# Sequence variants of a minibinder against a RiboL-PSP-HEPN domain-containing protein

The starting design was an 88-residue minibinder whose three helices and an extended loop lay against a mostly helical surface of the target, a RiboL-PSP-HEPN domain-containing protein from Gammaproteobacteria.

Target sequence: MSTIYDKEKLSGDDIQDEVFRRMEKYDHKSFLECFSIYLGTAQILEFGLKKLLEERFNVTEDETERMTLGQARARLENVGLRSDYTELLKQVVKDRNNAAHELLANQAVIGSLGVDFSQRMQFKDLKHFIFGLERAVFLFDYLQHNNAWVVDA

Starting binder sequence: MTPLEKFRIIRKEDRKVFNAYRAVARSGDFSLEEKKKILKELEEADMKLDKKLGKLGKKVPIGEFMSIDYSAWDAQYFADYYGSDDDD

Here is the predicted structure of the unmutated complex.
Amino acid sequence: MSTIYDKEKLSGDDIQDEVFRRMEKYDHKSFLECFSIYLGTAQILEFGLKKLLEERFNVTEDETERMTLGQARARLENVGLRSDYTELLKQVVKDRNNAAHELLANQAVIGSLGVDFSQRMQFKDLKHFIFGLERAVFLFDYLQHNNAWVVDA
Amino acid sequence: MTPLEKFRIIRKEDRKVFNAYRAVARSGDFSLEEKKKILKELEEADMKLDKKLGKLGKKVPIGEFMSIDYSAWDAQYFADYYGSDDDD
């Protein structure tokens, strides 16, 4: 059975369609529900990157267990993972670090000013972070399915 | 300028407006009444910039995965969320 993962190349429309399909799980949810799903999904990506390091690049589980998402990305870059994916991950790491340190505090402050004025602004960064993360997760799955982690020289 | 170059310029302005919004919201220098007026104006400005970014985003091709520029993906996000069919 053919799936999107079996395509030899992905168009921008292919990626966009799949990412928005994956974003449907965030529909009709509160900010905290979306934030929780986002963080959980980021943890799943982190786990995937660590397993990639272990299984393909001979990094030990003892080393990867303590890595953050950003450290895993940096290590993958150093061992020669395809640069287009590691560059895409830079923004994902930046977004996740922002979410961990600032997003909830900013949401609480903005939310105190009134729902009608602040709801759009509360979700603005989170929705953008979610889009970037779900794209990275989909592309991880595609590259893993196709064993396409290193570009031929 | 290409649509992507225009998008990048306006995207920076959008971030400045949003950062100003957050700075005013967190500031101790404004009364609640002052904050409500300033933040409403900044949200309206942000909304107008988002619509411009959405319209520009529709003009930016993404291409194949291997040729993806992060700014082009950012543009596609804005095209889908803000470059909407409600044309005004």

Binder helices 1 and 2 surrounded target Met121 and formed salt bridges with target Arg120, Lys124 and Asp125. The binder loop made backbone hydrogen bonds to target Leu10 and Gly12, and helix 3 laid aromatic side chains against target Ile15, Phe20 and Phe131.

All structures and binding outcomes were computer predictions, reflecting a model's assessment of the interface rather than any measurement. Each variant was built from and compared with the reference, the best design up to that point, and changes were carried forward only where stated.

## D46Y

Binder Asp46, in helix 2, formed salt bridges with target Arg120 and Lys124 and lay against Met121. With tyrosine in its place, predicted affinity decreased. The ring still touched target Met121 and Lys124 but made neither salt bridge, and the neighboring bridges from binder Asp14 to target Lys124 and binder Asp50 to target Arg120 also disappeared. Its bulk probably disturbed the wider charged network.

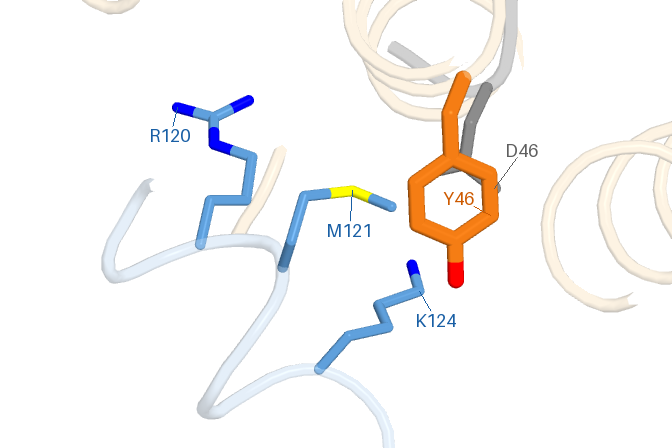
D46Y beside target Arg120, Met121 and Lys124, with the old side chain gray, the new one orange and target residues blue. Only one of the repeated predictions is pictured each time, with dashes for its possible hydrogen bonds; the description keeps to bonds found in a majority of the models.

## A25I

Binder Ala25, in helix 1, only grazed target Val109, Ile110 and Leu113. Isoleucine left predicted affinity essentially unchanged. It settled against target Ile110 while binder Tyr21 lost contact with that residue, so one nonpolar contact may simply have replaced another.

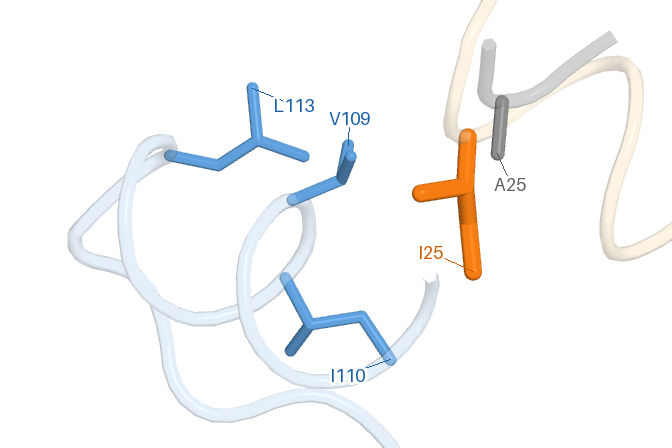
A25I with target Val109, Ile110 and Leu113.

## R22W

In helix 1, binder Arg22 touched target Asn106 and formed a salt bridge with Asp125. The change to tryptophan was computed to be favorable, and this variant became the reference.

Trp22 gave up the salt bridge, kept the contact with target Asn106 and reached Ile110, Phe117, Met121 and Gln122. Nearby, binder Arg26 gained a salt bridge with target Glu102 and a contact with Val109. The broad indole ring likely suited this largely nonpolar patch better than a flexible, charged side chain did.

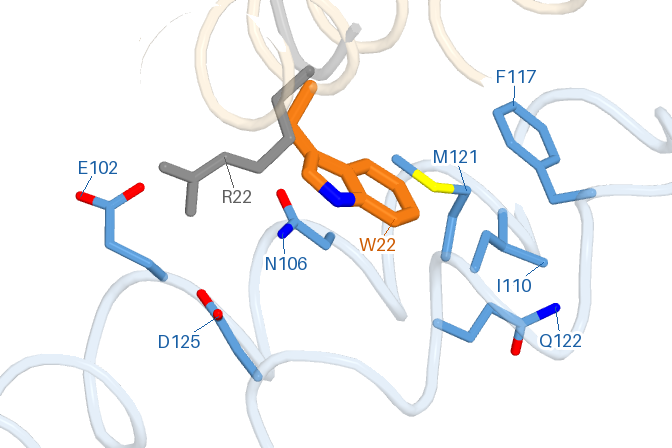
R22W among target Asn106, Ile110, Phe117, Met121, Gln122 and Asp125.

## Y70L

Binder Tyr70, in helix 3, rested against target Gln91. Its replacement by leucine was computed to be neutral. Leu70 made only marginal contact with target Glu87, Leu88 and Arg135, suggesting that the ring's interaction with Gln91 had contributed little.

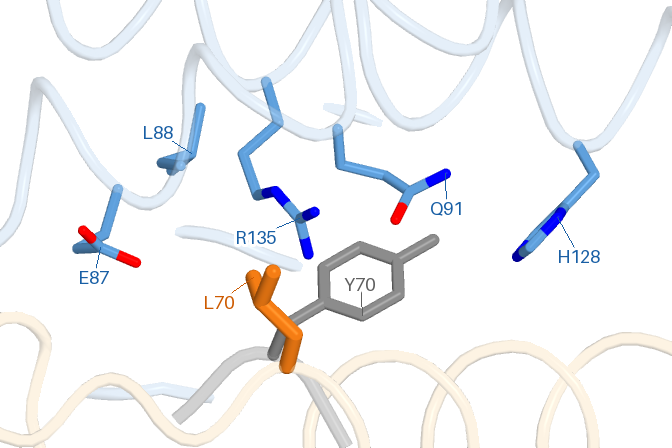
Y70L with target Glu87, Leu88, Gln91 and Arg135.

## F18Y + E43W

Binder Phe18, in helix 1, contacted target Met121, Lys124 and Asp125, while binder Glu43, in helix 2, hydrogen-bonded to target Ser118 and touched Met121. Changing them to tyrosine and tryptophan, respectively, had no clear effect on predicted affinity.

Tyr18 added a hydrogen bond to target Asp125. Trp43 lost the bond to target Ser118, but bonded to the Phe117 backbone and lay against Phe117, Arg120 and Met121. Binder Arg11 also came close to the like-charged target Lys124. Gains and losses may have balanced, although the two changes were not tested separately.

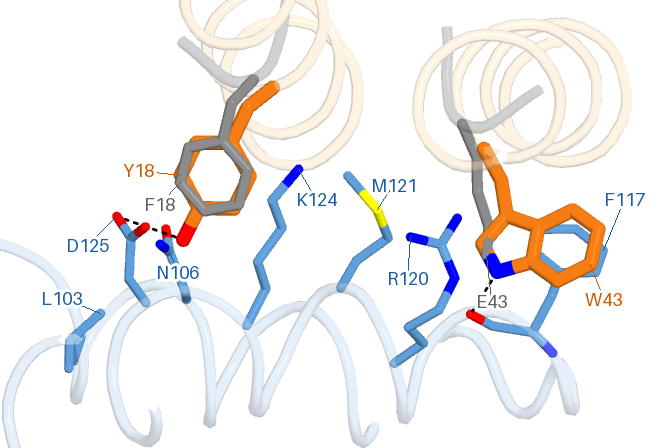
F18Y + E43W with target Phe117, Arg120, Met121, Lys124 and Asp125.

## D14L + F78H

Binder Asp14, in helix 1, formed a salt bridge with target Lys124, whereas binder Phe78, in helix 3, had no persistent target contact. Together, leucine at 14 and histidine at 78 were expected to reduce affinity. Leu14 scarcely reached target Lys124, and His78 stayed out of the interface. The lost charge pair was a plausible cause, but an effect of His78 on the binder's own fold could not be excluded.

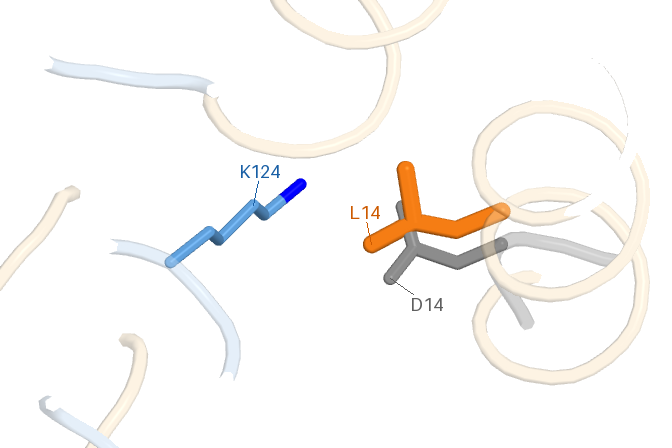
D14L beside target Lys124.

## F65M

Binder Phe65, in the loop, contacted target Arg82 and Leu143 in the reference. Predicted affinity held steady with methionine. The new side chain met target Leu10 and Tyr142 instead, suggesting that a flexible hydrophobic residue could find comparable contacts nearby.

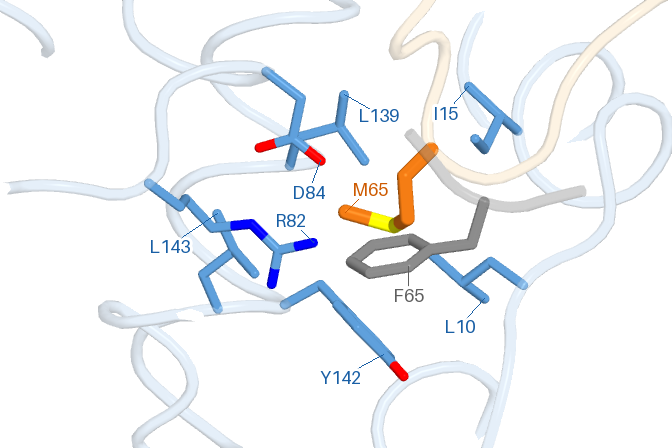
F65M with target Leu10, Arg82, Tyr142 and Leu143.

## Y70G

Glycine removed the side chain of binder Tyr70, which had leaned on target Gln91. The change was not expected to alter affinity appreciably. Gly70 made no lasting target contact, which supported the inference from Y70L that this ring was dispensable.

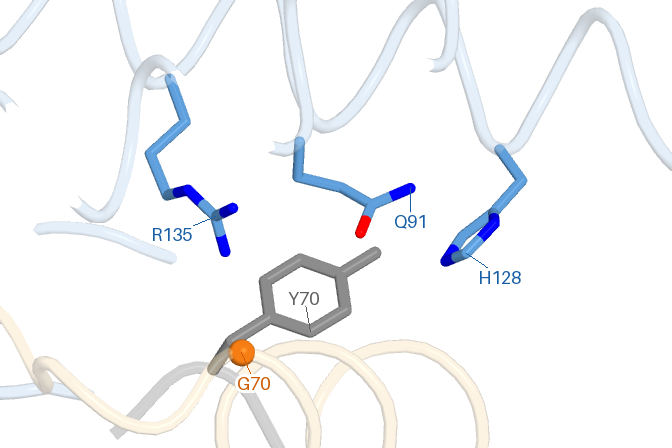
Y70G with target Gln91, His128 and Arg135.

## M47H

Binder Met47, in helix 2, lay alongside target Arg120. Histidine was computed to be about as favorable. It preserved that contact, which apparently did not depend on the particular chemistry of methionine.

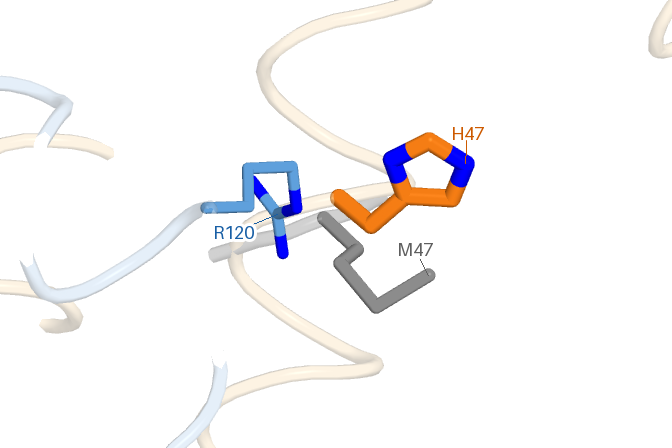
M47H beside target Arg120.

## E43Y

Tyrosine replaced binder Glu43, which had hydrogen-bonded to target Ser118 and touched Met121. Predicted affinity decreased. Tyr43 contacted target Phe117 and Met121 without the hydrogen bond, and binder Arg26 lost its contact with target Val109.

Neither bulk nor loss of the Ser118 bond was a sufficient explanation, since the neutral F18Y + E43W variant shared both. There, the tryptophan's bond to the target backbone, or the accompanying Tyr18, may have compensated.

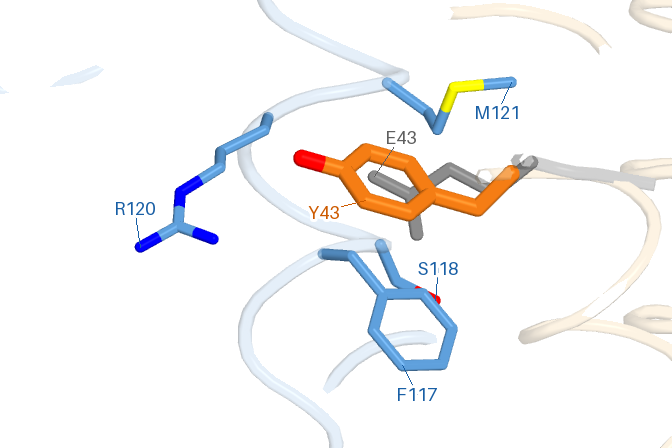
E43Y with target Phe117, Ser118, Arg120 and Met121.

## D46Q

Binder Asp46, the charge partner of target Arg120 and Lys124, was changed to glutamine. Predicted affinity remained about the same. Gln46 lost the salt bridges but stayed against target Met121 and Lys124. Unlike in D46Y, the bridges from binder Asp14 and Asp50 survived, and these may have been enough to pair the target's positive charges.

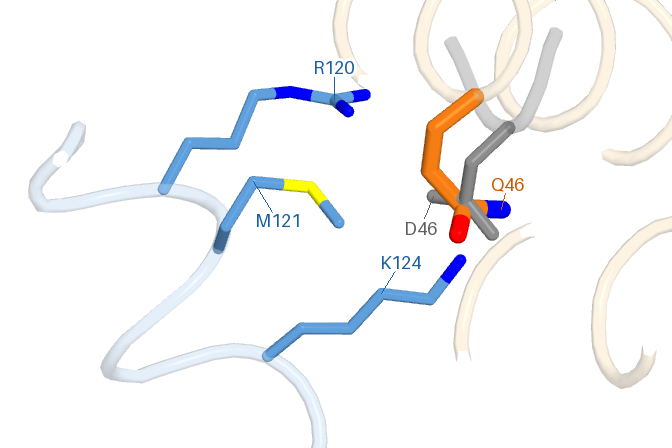
D46Q with target Arg120, Met121 and Lys124.

## F18V

The ring of binder Phe18 spanned target Met121, Lys124 and Asp125. Shortening the side chain to valine was computed to be neutral. Val18 no longer reached target Asp125 but retained Met121 and Lys124, while binder Lys36 gained contacts with target Val115 and Phe117. A smaller nonpolar group thus appeared adequate.

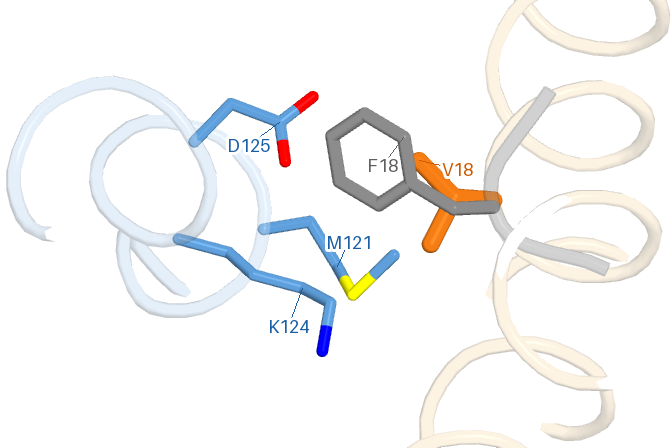
F18V with target Met121, Lys124 and Asp125.

## D46V

Valine replaced binder Asp46, which had paired with target Arg120 and Lys124 and touched Met121. No clear shift in predicted affinity followed. Val46 made no salt bridges but kept contact with target Met121 and Lys124, and the neighboring bridges remained. Together with D46Q, this pointed to size rather than lost charge as the problem in D46Y, although that variant had been built on the starting design.

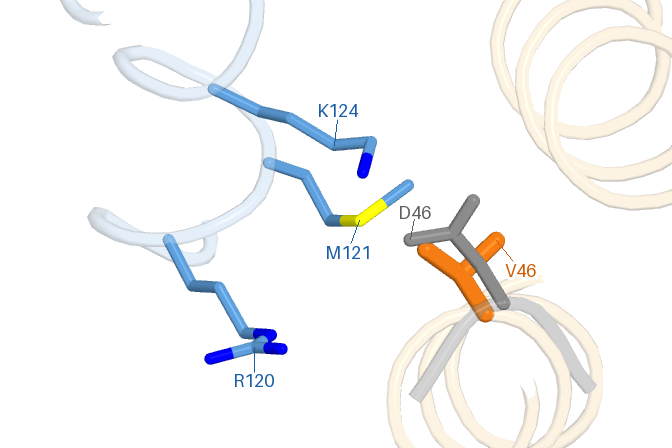
D46V with target Arg120, Met121 and Lys124.

## M47I + M66N

Binder Met47 contacted target Arg120, and binder Met66, in the loop, contacted target Asp84. Isoleucine at 47 with asparagine at 66 left predicted affinity level with the reference. Ile47 kept its contact, Asn66 only brushed target Arg82 and Asp84, and binder Glu64 lost its salt bridge with target Lys9. These loop contacts seemed to matter little, unless Ile47 offset their loss.

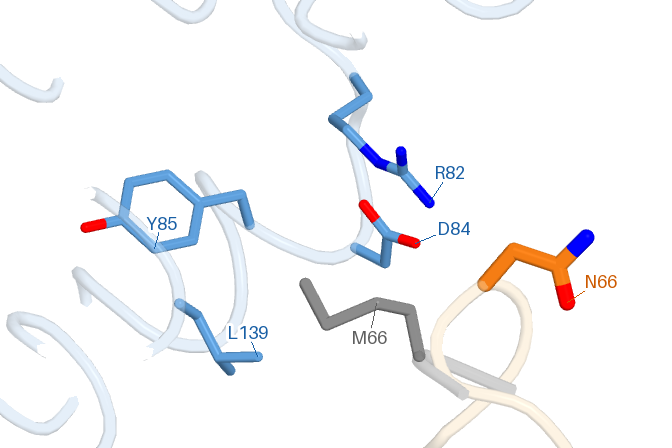
M66N with target Arg82, Asp84, Tyr85 and Leu139.

## M66F + Q76Y

Binder Met66 touched target Asp84, while binder Gln76, in helix 3, lay just within reach of target Gln16. Introducing phenylalanine and tyrosine, respectively, was expected neither to enhance nor to reduce affinity. Phe66 spread across target Arg82, Asp84, Leu139 and Leu143, and Tyr76 rested on target Gln16 with a backbone hydrogen bond. The contacts did not explain why this broader coverage brought no benefit.

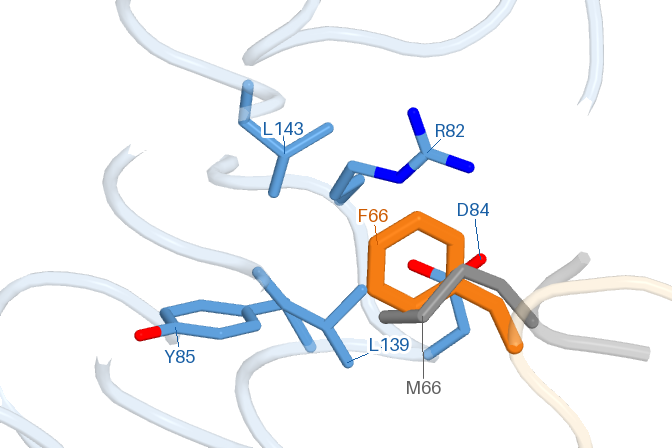
M66F with target Arg82, Asp84, Leu139 and Leu143.

## G63P + D80H

Binder Gly63, in the loop, shared a backbone hydrogen bond with target Gly12. Binder Asp80, in helix 3, hydrogen-bonded to target Gln16 and touched Phe20. With proline at 63 and histidine at 80, predicted affinity increased, and both changes entered the reference.

Pro63 lost the backbone bond, and His80 kept only the contact with target Phe20. In helix 3, binder Trp73 and Tyr81 gained contacts with target Phe131 and Met23, respectively, although other interactions were lost, including the salt bridge from binder Glu64 to target Lys9. Proline may have stiffened the loop, and histidine may have suited the aromatic Phe20 better than a carboxylate did. Neither change could be credited alone.

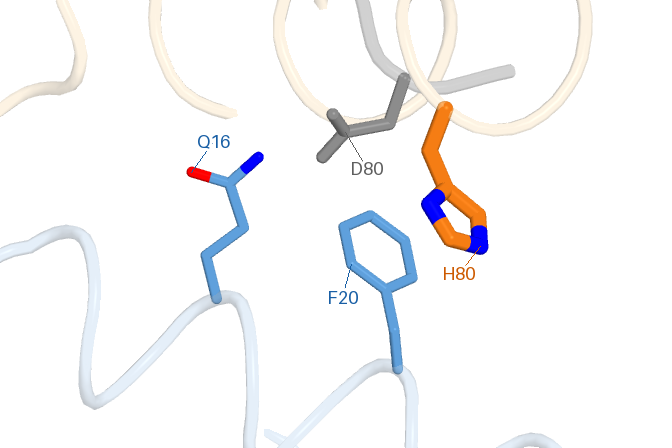
D80H with target Gln16 and Phe20.

## R11L + R26T

In helix 1, binder Arg11 sat near the like-charged target Lys124. Binder Arg26 formed a salt bridge with target Glu102, hydrogen-bonded to Asn106 and touched Val109. Leucine at 11 with threonine at 26 was computed to be neutral.

Leu11 had no stable target contact, and Thr26 touched target Asn106 and Val109 without the polar interactions. Relief of repulsion may have offset that loss, or both positions may have contributed little.

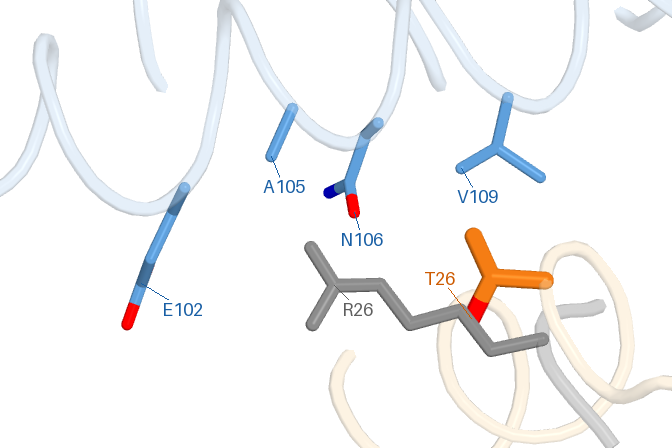
R26T with target Glu102, Ala105, Asn106 and Val109.

## R22W + G63P + D80H

The best design carried these three changes. Its predicted affinity was far higher than that of the starting design, and its interface was modelled with confidence.

Final binder sequence: MTPLEKFRIIRKEDRKVFNAYWAVARSGDFSLEEKKKILKELEEADMKLDKKLGKLGKKVPIPEFMSIDYSAWDAQYFAHYYGSDDDD

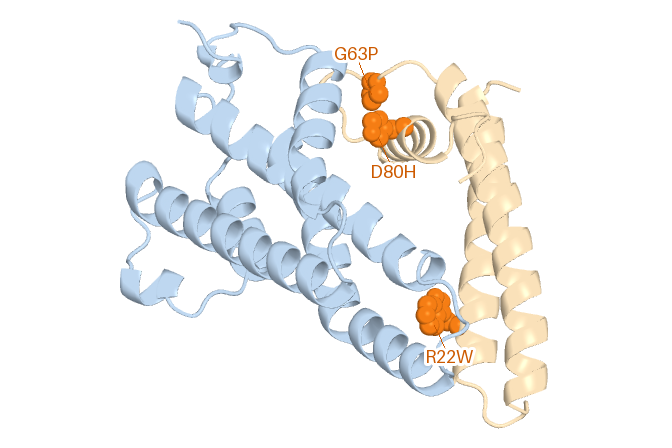
The final complex, with the target pale blue, the binder pale orange and side chains that differ from the start as orange spheres.

For this target, the predictions favored a large aromatic side chain, tryptophan, at binder position 22, covering the patch around target Ile110 and Met121. They also favored binder Pro63 and His80 as a pair. Binder Trp73, Tyr77 and Tyr81 provided an aromatic face against target Ile15, Phe20, Met23 and Phe131, although these three were never varied.

Opposite target Arg120 and Lys124, the predictions favored preserving the salt bridges from binder Asp14 and Asp50, with a modest side chain such as aspartate, glutamine or valine at 46 and a hydrogen-bonding glutamate at 43. Binder positions 18, 25, 47, 65, 66 and 70 tolerated the alternatives tried, and extra contacts there brought no computed gain. The changes to avoid were tyrosine at 43 or 46 and the combination D14L + F78H.